# Fitting a nanobody to the helices of RNase P protein component 4

The surface this nanobody covers is mostly helical, with a patch of hydrophobic side chains bordered by charged and polar ones. It belongs to Ribonuclease P protein component 4 from a Thermoproteota archaeon. All structures and binding effects here come from a computer model, not from measurement.

Target sequence: MVRKKRFIEKDLAKQRIKKLLNMAIIEYKSDKEFSKNCIKIATAIKRKYNLKFPSWFKNLYCKKCYNILLPDLGAKIRIIGKGRNLKIITTCLDCKRVIRKEITRR

Starting nanobody (VHH): EVQLVESGGGLVQAGESLRLSCAASGSTSGIEQMGWYRQPPGKQREGVAAIDSDGLKVYAESVKGRFAISKANAKNTVYLQMNSLRPEDTAVYYCKVVINLRQYWGQGTQVTVSS

The two are predicted to dock like this:
Amino acid sequence: MVRKKRFIEKDLAKQRIKKLLNMAIIEYKSDKEFSKNCIKIATAIKRKYNLKFPSWFKNLYCKKCYNILLPDLGAKIRIIGKGRNLKIITTCLDCKRVIRKEITRR
Amino acid sequence: EVQLVESGGGLVQAGESLRLSCAASGSTSGIEQMGWYRQPPGKQREGVAAIDSDGLKVYAESVKGRFAISKANAKNTVYLQMNSLRPEDTAVYYCKVVINLRQYWGQGTQVTVSS
């Protein structure tokens, strides 16, 4: 019984997170600060229930300031490297945090 | 086609309350989100509150604890209860509705809070 109730609470929390992240994307062009507030609330729920954001959103936001890292709107994206070994350098345009991700071409 | 009609604005004194209403009519099937924005004099329009189809509510930090958003699904109407109003809340308040990822805006209603 206790395990089943906690599972239901976590499932509801996951659904609330998904809706908040969708709202953040919808609101971004209209009000960036309102969009960040949606992500702040989703982050609080994620921490309370020890959950993770969906994979499609995981690298789409700045973890420092909750900006959405859309190219030219919220982030500057650069690709550096040579051959098969590339680095994607994402700079948040709001807080200037730099995020580096390595990829290998197929 | 969607029409939004705001009502309930006016002139009040600081500390008083107002309740805004916004009724959506026309092709309103599938409302995903309803909300309120405001444009203070000489400033950009800013988000105030939003409510989604499941009743999840989000507020701007500046109004949290003072304003309350609600909806009446049967009437396709969203409300904004504004308590403990401050002169800084003076703005044109706009209703917004999201249907099929499209955003529809009302004409706005003036709220003026005098000290």

Residues are numbered sequentially along each chain, with no antibody numbering scheme. Each candidate is built on the best design so far, the current lead, and compared with it.

## The helix from Lys19 to Ser30

The first candidate, D52S/Q103L, is predicted to be about equivalent to the starting design. In CDR3, Gln103 hydrogen-bonds to the target's Ser30 and the backbone of Ile26, whereas leucine packs against Ile26. In CDR2, position 52 only grazes the target's Lys19 and Met23 as either aspartate or serine. The gains and losses may cancel, and neither change is kept.

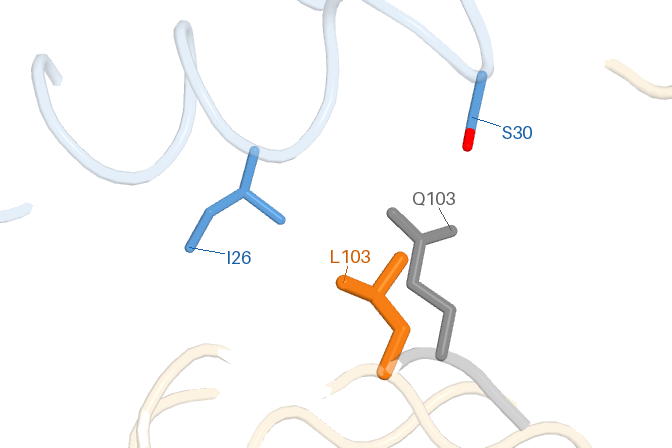
Q103L beside the target's Ile26 and Ser30, with the old side chain in gray, the new one in orange and target residues in blue. Throughout, dashed lines are the polar contacts of just the one model drawn; the text goes by what most predictions agree on, which may be fewer bonds.

D52F/K96F makes the nanobody bind much worse in the model, which finds no reliable placement for it. Lys96 in CDR3 forms a salt bridge with the target's Glu27, something phenylalanine cannot do. A ring at position 52 may also be too bulky, and either change could be responsible.

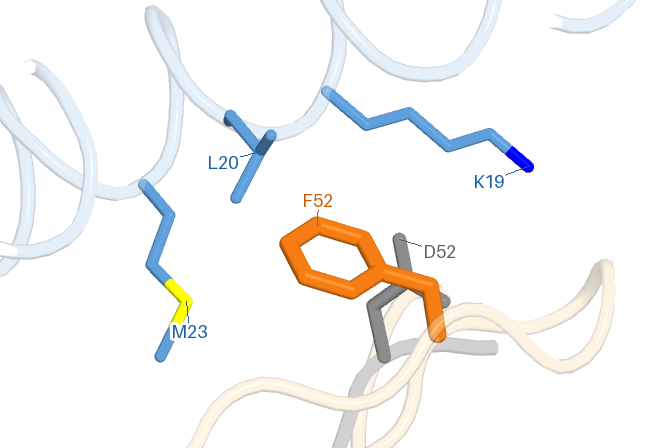
D52F with the target's Lys19, Leu20 and Met23.

If Q33K/D52S is made, binding is likely to be poorer. Gln33 in CDR1 rests on the target's Met23 and hydrogen-bonds to Glu27. Lysine might seem a good partner for that glutamate, but no dependable bound structure emerges. Since D52S also appears in a candidate that holds level, suspicion falls on Lys33, though it is not tested alone.

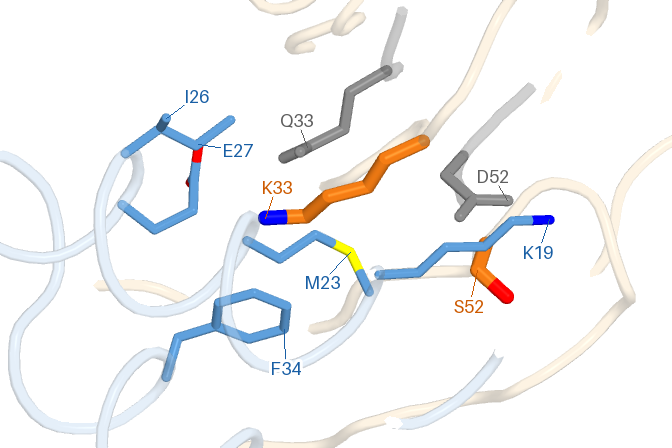
Q33K and D52S with the target's Lys19, Met23, Ile26, Glu27 and Phe34.

As a variant of the current lead, D54E/Y59R is predicted to be a far weaker binder. Both positions are in CDR2, where Asp54 forms a salt bridge with the target's Lys19 and the backbone of Tyr59 hydrogen-bonds to Asn37. Glutamate keeps the charge with a longer reach, while arginine brings a positive charge toward a lysine-rich target. The placement is too uncertain to show which matters.

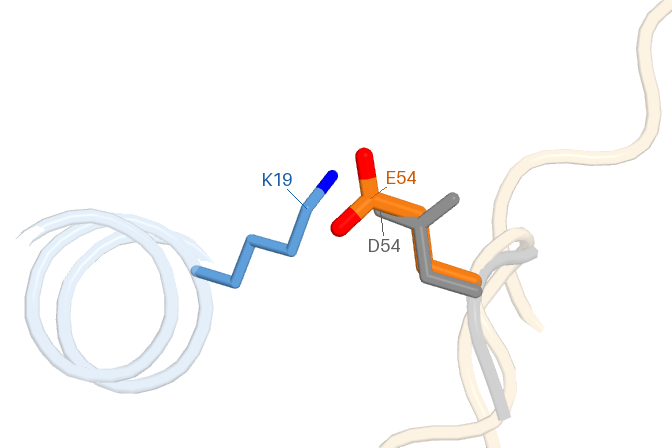
D54E near the target's Lys19, with the variant laid onto the earlier design's pose.

Against the current lead, Q33W comes out weaker in predicted binding. Tryptophan packs on the target's Lys19, Leu20 and Met23 and hydrogen-bonds to the Lys19 backbone, but gives up glutamine's bond to Glu27. Other contacts shift too: the binder's Leu56 reaches the target's Arg16, while its Ala50 loses Met23 and its Tyr37 loses Ser30. The extra packing apparently does not repay the lost bond and the disturbed neighbors.

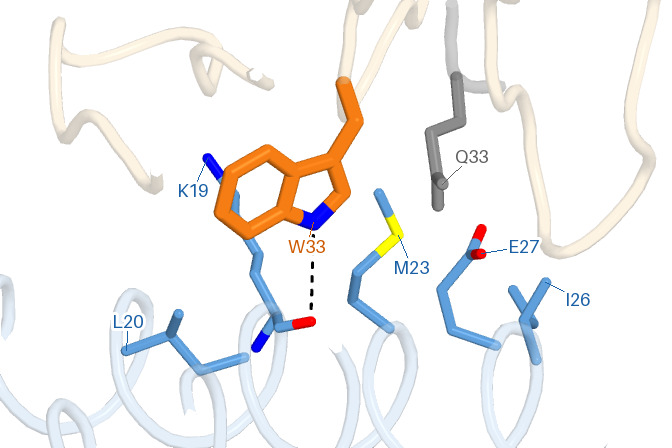
Q33W among the target's Lys19, Leu20, Met23, Ile26 and Glu27.

## The edges near Lys19 and Ile26

D54S/L101K improves the nanobody's predicted binding. Serine gives up Asp54's salt bridge but stays against the target's Lys19, and position 101 in CDR3 has no consistent target contact as either leucine or lysine. The contacts do not explain the gain, and neither change can claim it alone, but the salt bridge is evidently dispensable. Both changes enter the current lead.

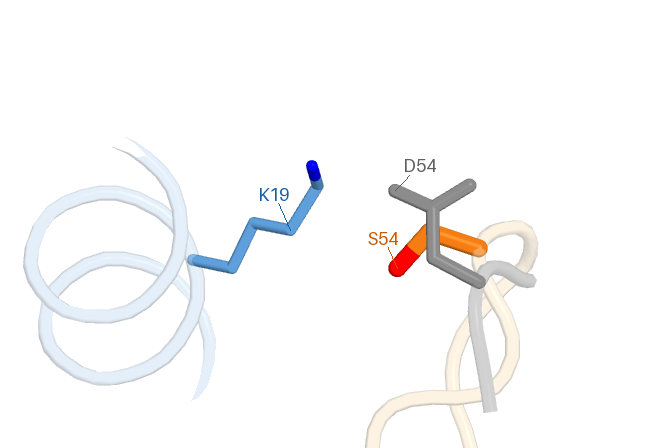
D54S beside the target's Lys19.

With Q103H added, binding is likely to be better. Histidine trades glutamine's hydrogen bonds for packing on the target's Ile26, and the binder's Lys96 takes up a hydrogen bond to Ser30. Leucine also packed on Ile26, in a candidate that showed no gain, so the benefit may lie in getting that packing while Ser30 still has a partner. The current lead now carries D54S/L101K/Q103H.

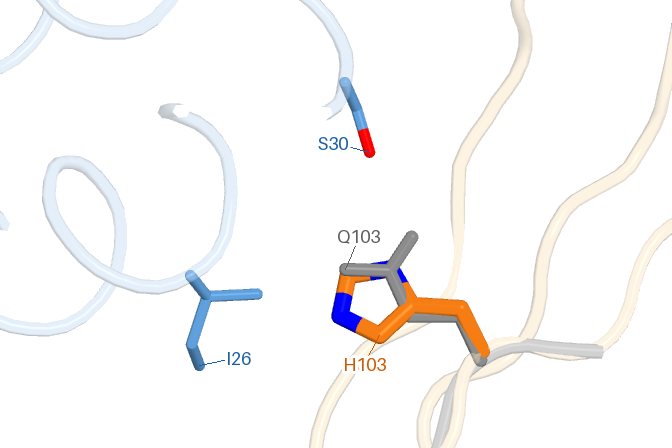
Q103H with the target's Ile26 and Ser30.

The candidate E32R/L56M is expected to be about as effective a binder as the current lead. In CDR1, arginine packs on the target's Ile26, which Glu32 only brushes. In CDR2, methionine keeps Leu56's contacts with the target's Arg16, Lys19 and Leu20 and adds Met23. A flexible hydrophobic side chain seems acceptable there, but the added contacts bring no clear advantage and the pair is set aside.

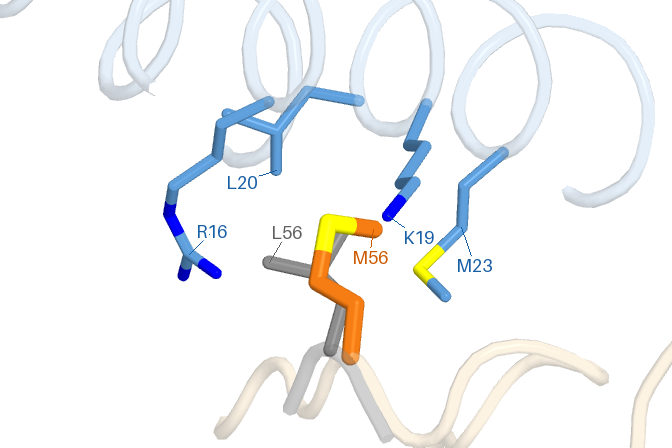
L56M against the target's Arg16, Lys19, Leu20 and Met23.

## Where CDR3 meets Ile26

Q33M/V98Y is weaker than the current lead in modelled binding. Met33 leaves the target's Met23 and Glu27 for Phe34, Cys38 and Ile41. Tyr98 leaves Ile26, where valine packs, and takes over Met23 and the hydrogen bond to Glu27, also touching Phe34. Meanwhile the binder's Ser54 loses a hydrogen bond it makes to the target's Lys19 in the current lead. This looks like a nanobody that has shifted into a less favorable fit.

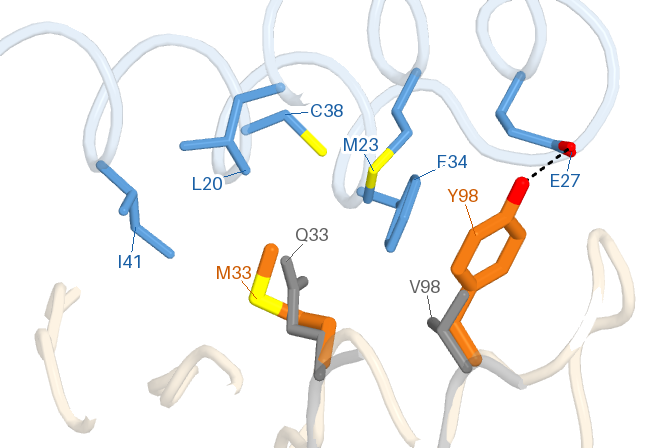
Q33M and V98Y with the target's Leu20, Met23, Glu27, Phe34, Cys38 and Ile41, with the old binder laid onto the new pose.

S54V/V98M makes predicted binding much worse and leaves the nanobody's position unresolved. Valine has no hydroxyl to continue Ser54's hydrogen bond to the target's Lys19, and methionine is longer than the valine that fits against Ile26. Either could upset the fit.

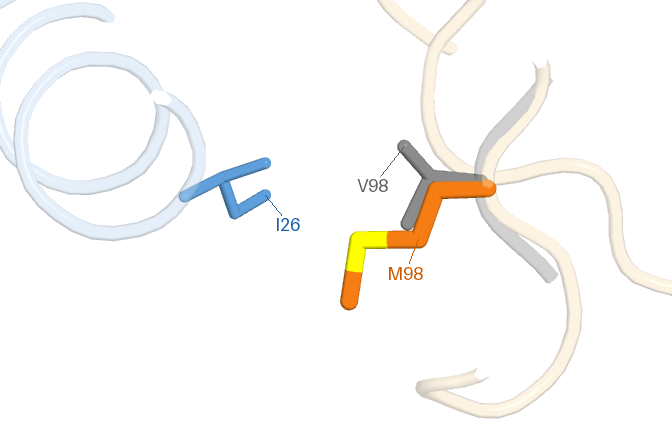
V98M near the target's Ile26, with the variant laid onto the earlier design's pose.

If V98I is made, binding is likely to be far poorer. Isoleucine is only one methylene larger than valine, yet it makes scant contact with the target's Ile26, where valine packs against it. Together with the tyrosine and methionine candidates, this suggests that position 98 has little room for anything larger.

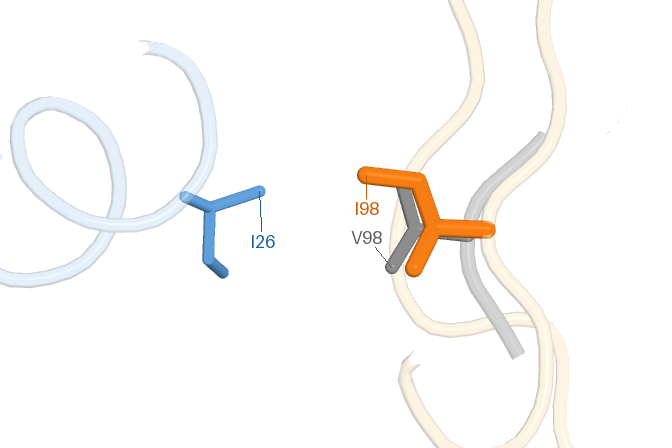
V98I beside the target's Ile26.

## CDR2 and the patch around Met23 and Phe34

As a variant of the current lead, D52W is predicted to be a much weaker binder. Asp52 only skims the target's Lys19 and Met23, which might look like a gap to fill, but with tryptophan the model cannot settle on a complex. The phenylalanine candidate fares similarly, so a large ring probably crowds the target or distorts the loop.

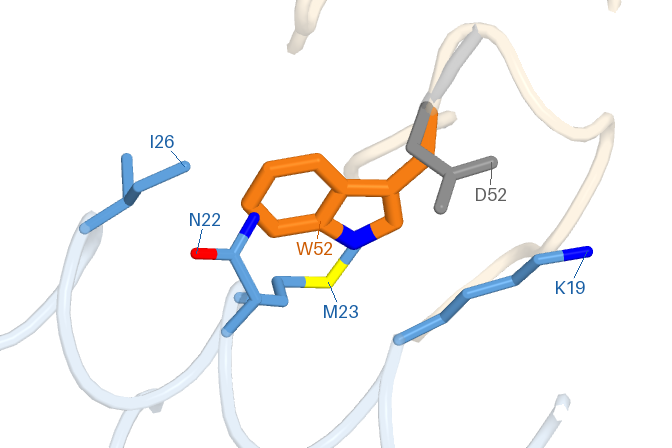
D52W near the target's Lys19, Asn22, Met23 and Ile26, with the variant laid onto the earlier design's pose.

Next to the current lead, V58T/Y59F is far weaker in computed binding. Val58 sits on the target's Met23, Phe34, Cys38 and Ile41. Threonine has a similar shape, but it loses Ile41 and puts a hydroxyl into this hydrophobic patch. Phe59 keeps the backbone hydrogen bond to the target's Asn37, so Thr58 is the likelier cause, although the two are not separated.

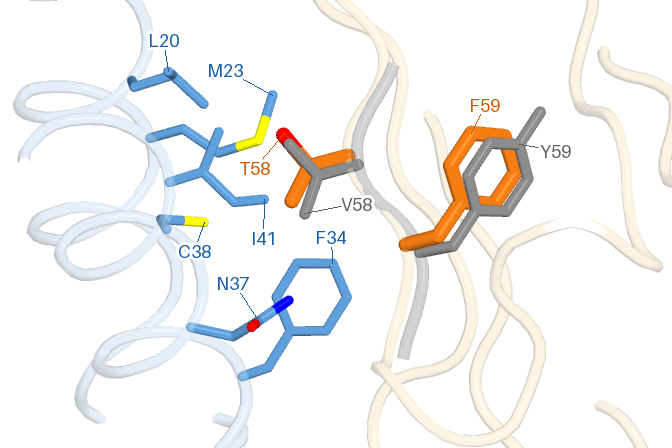
V58T and Y59F with the target's Leu20, Met23, Phe34, Asn37, Cys38 and Ile41.

Y59S makes little difference to predicted binding. Serine keeps the hydrogen bond to the target's Asn37, as it can when the bond comes from the backbone. The ring therefore seems unnecessary, which adds to the suspicion of Thr58 in the previous candidate. With nothing gained, Tyr59 stays.

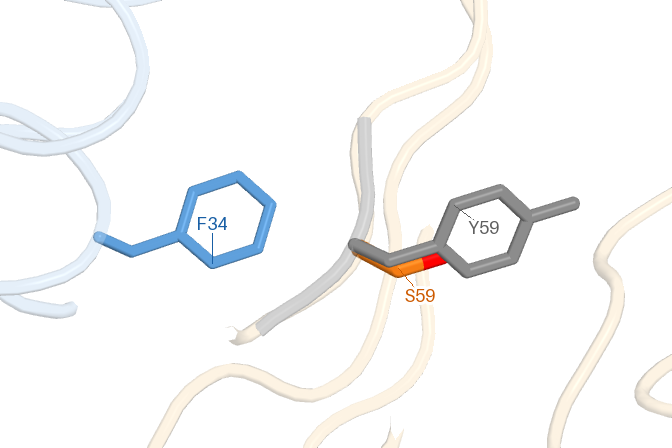
Y59S shown with the target's Phe34.

With D52E/K96R, binding is likely to be poorer. Glu52 reaches far enough to pack on the target's Lys19 and Met23, while Arg96 keeps the salt bridge to Glu27 but drops lysine's hydrogen bond to Ser30. The binder's Ala50 also loses the target's Met23, and its Leu56 loses Arg16. Both changes preserve charge and add size, so the cost may be one of fit.

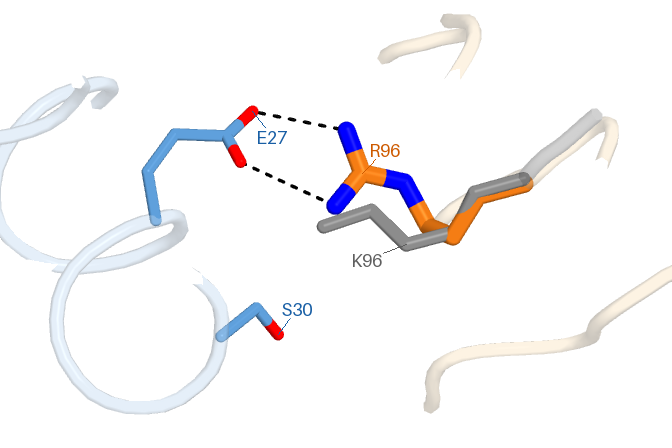
K96R with the target's Glu27 and Ser30.

The candidate L56H is expected to be a far weaker binder than the current lead, and it yields no trustworthy bound structure. Leu56 lies against the target's Leu20 and its long, basic Arg16 and Lys19. A rigid, polar ring probably follows that surface less well than leucine or methionine.

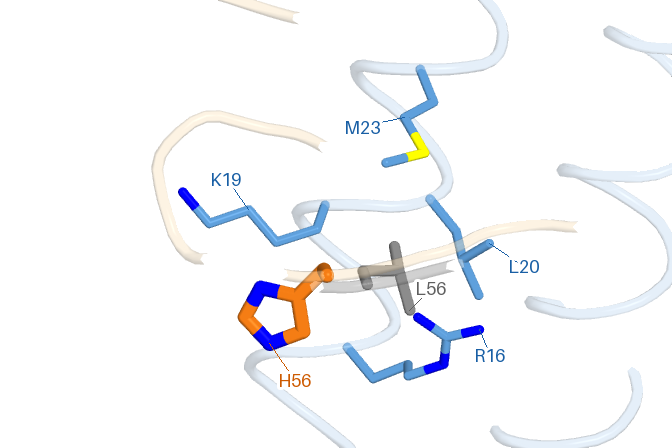
L56H with the target's Arg16, Lys19, Leu20 and Met23.

Compared with the current lead, A50G/L56N is much weaker in predicted binding, again with no clear placement. Glycine removes the CDR2 methyl group that packs on the target's Met23 and Phe34, and asparagine puts a polar amide where leucine meets Leu20. The result agrees with a hydrophobic preference at position 56, though glycine may share the blame.

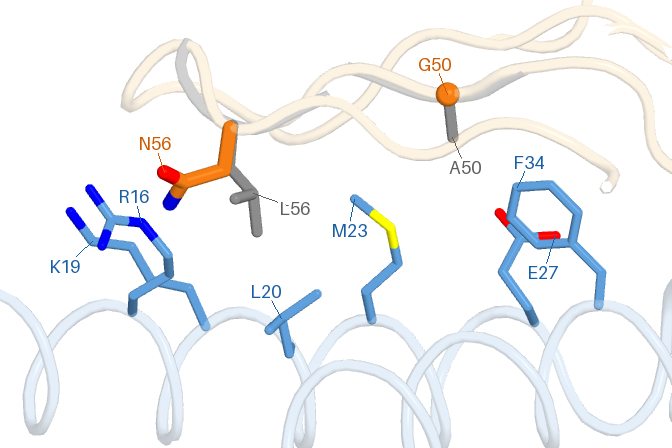
A50G and L56N with the target's Arg16, Lys19, Leu20, Met23, Glu27 and Phe34, with the variant laid onto the earlier design's pose.

## What this surface asks of a binder

The best design overall carries D54S/L101K/Q103H. It is predicted to bind far better than the starting nanobody, and its interface is modelled with confidence.

Final sequence: EVQLVESGGGLVQAGESLRLSCAASGSTSGIEQMGWYRQPPGKQREGVAAIDSSGLKVYAESVKGRFAISKANAKNTVYLQMNSLRPEDTAVYYCKVVINKRHYWGQGTQVTVSS

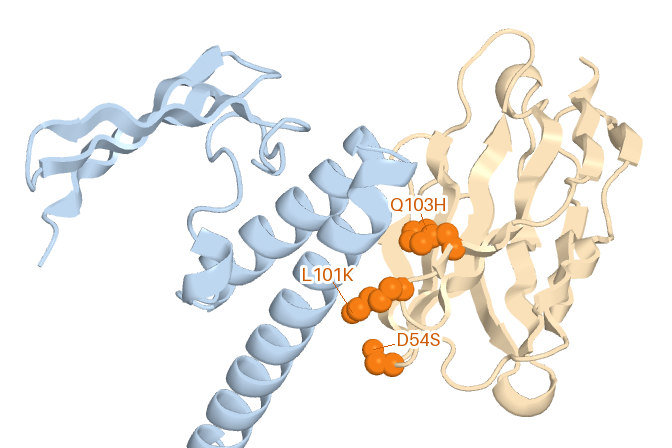
The whole final complex, with the target in pale blue, the binder in pale orange and the side chains that differ from the start as orange spheres.

The predictions favor compact, nonpolar side chains over the target's hydrophobic patch: Ala50 on Met23 and Phe34, and Val58 on those residues plus Cys38 and Ile41. Binder position 56 suits leucine, or perhaps methionine, against the target's Arg16, Lys19 and Leu20. The target's Ile26 is best covered by valine at 98 and histidine at 103.

The favored polar contacts center on the target's Glu27, which pairs with the binder's Gln33, Lys96 and framework Tyr37. Lys96 also bonds to the target's Ser30, and a small, neutral Ser54 serves for Lys19. The binder's backbone at Gly47 and Tyr59 holds the target's Asp31 and Asn37, and the side chain at 59 can shrink to serine with little predicted effect.

The predictions argue against large rings at binder positions 33 and 52, anything bigger than valine at 98, and polar side chains at 56 and probably 58. On this surface, they favor keeping a close fit over adding bulk to gain contacts.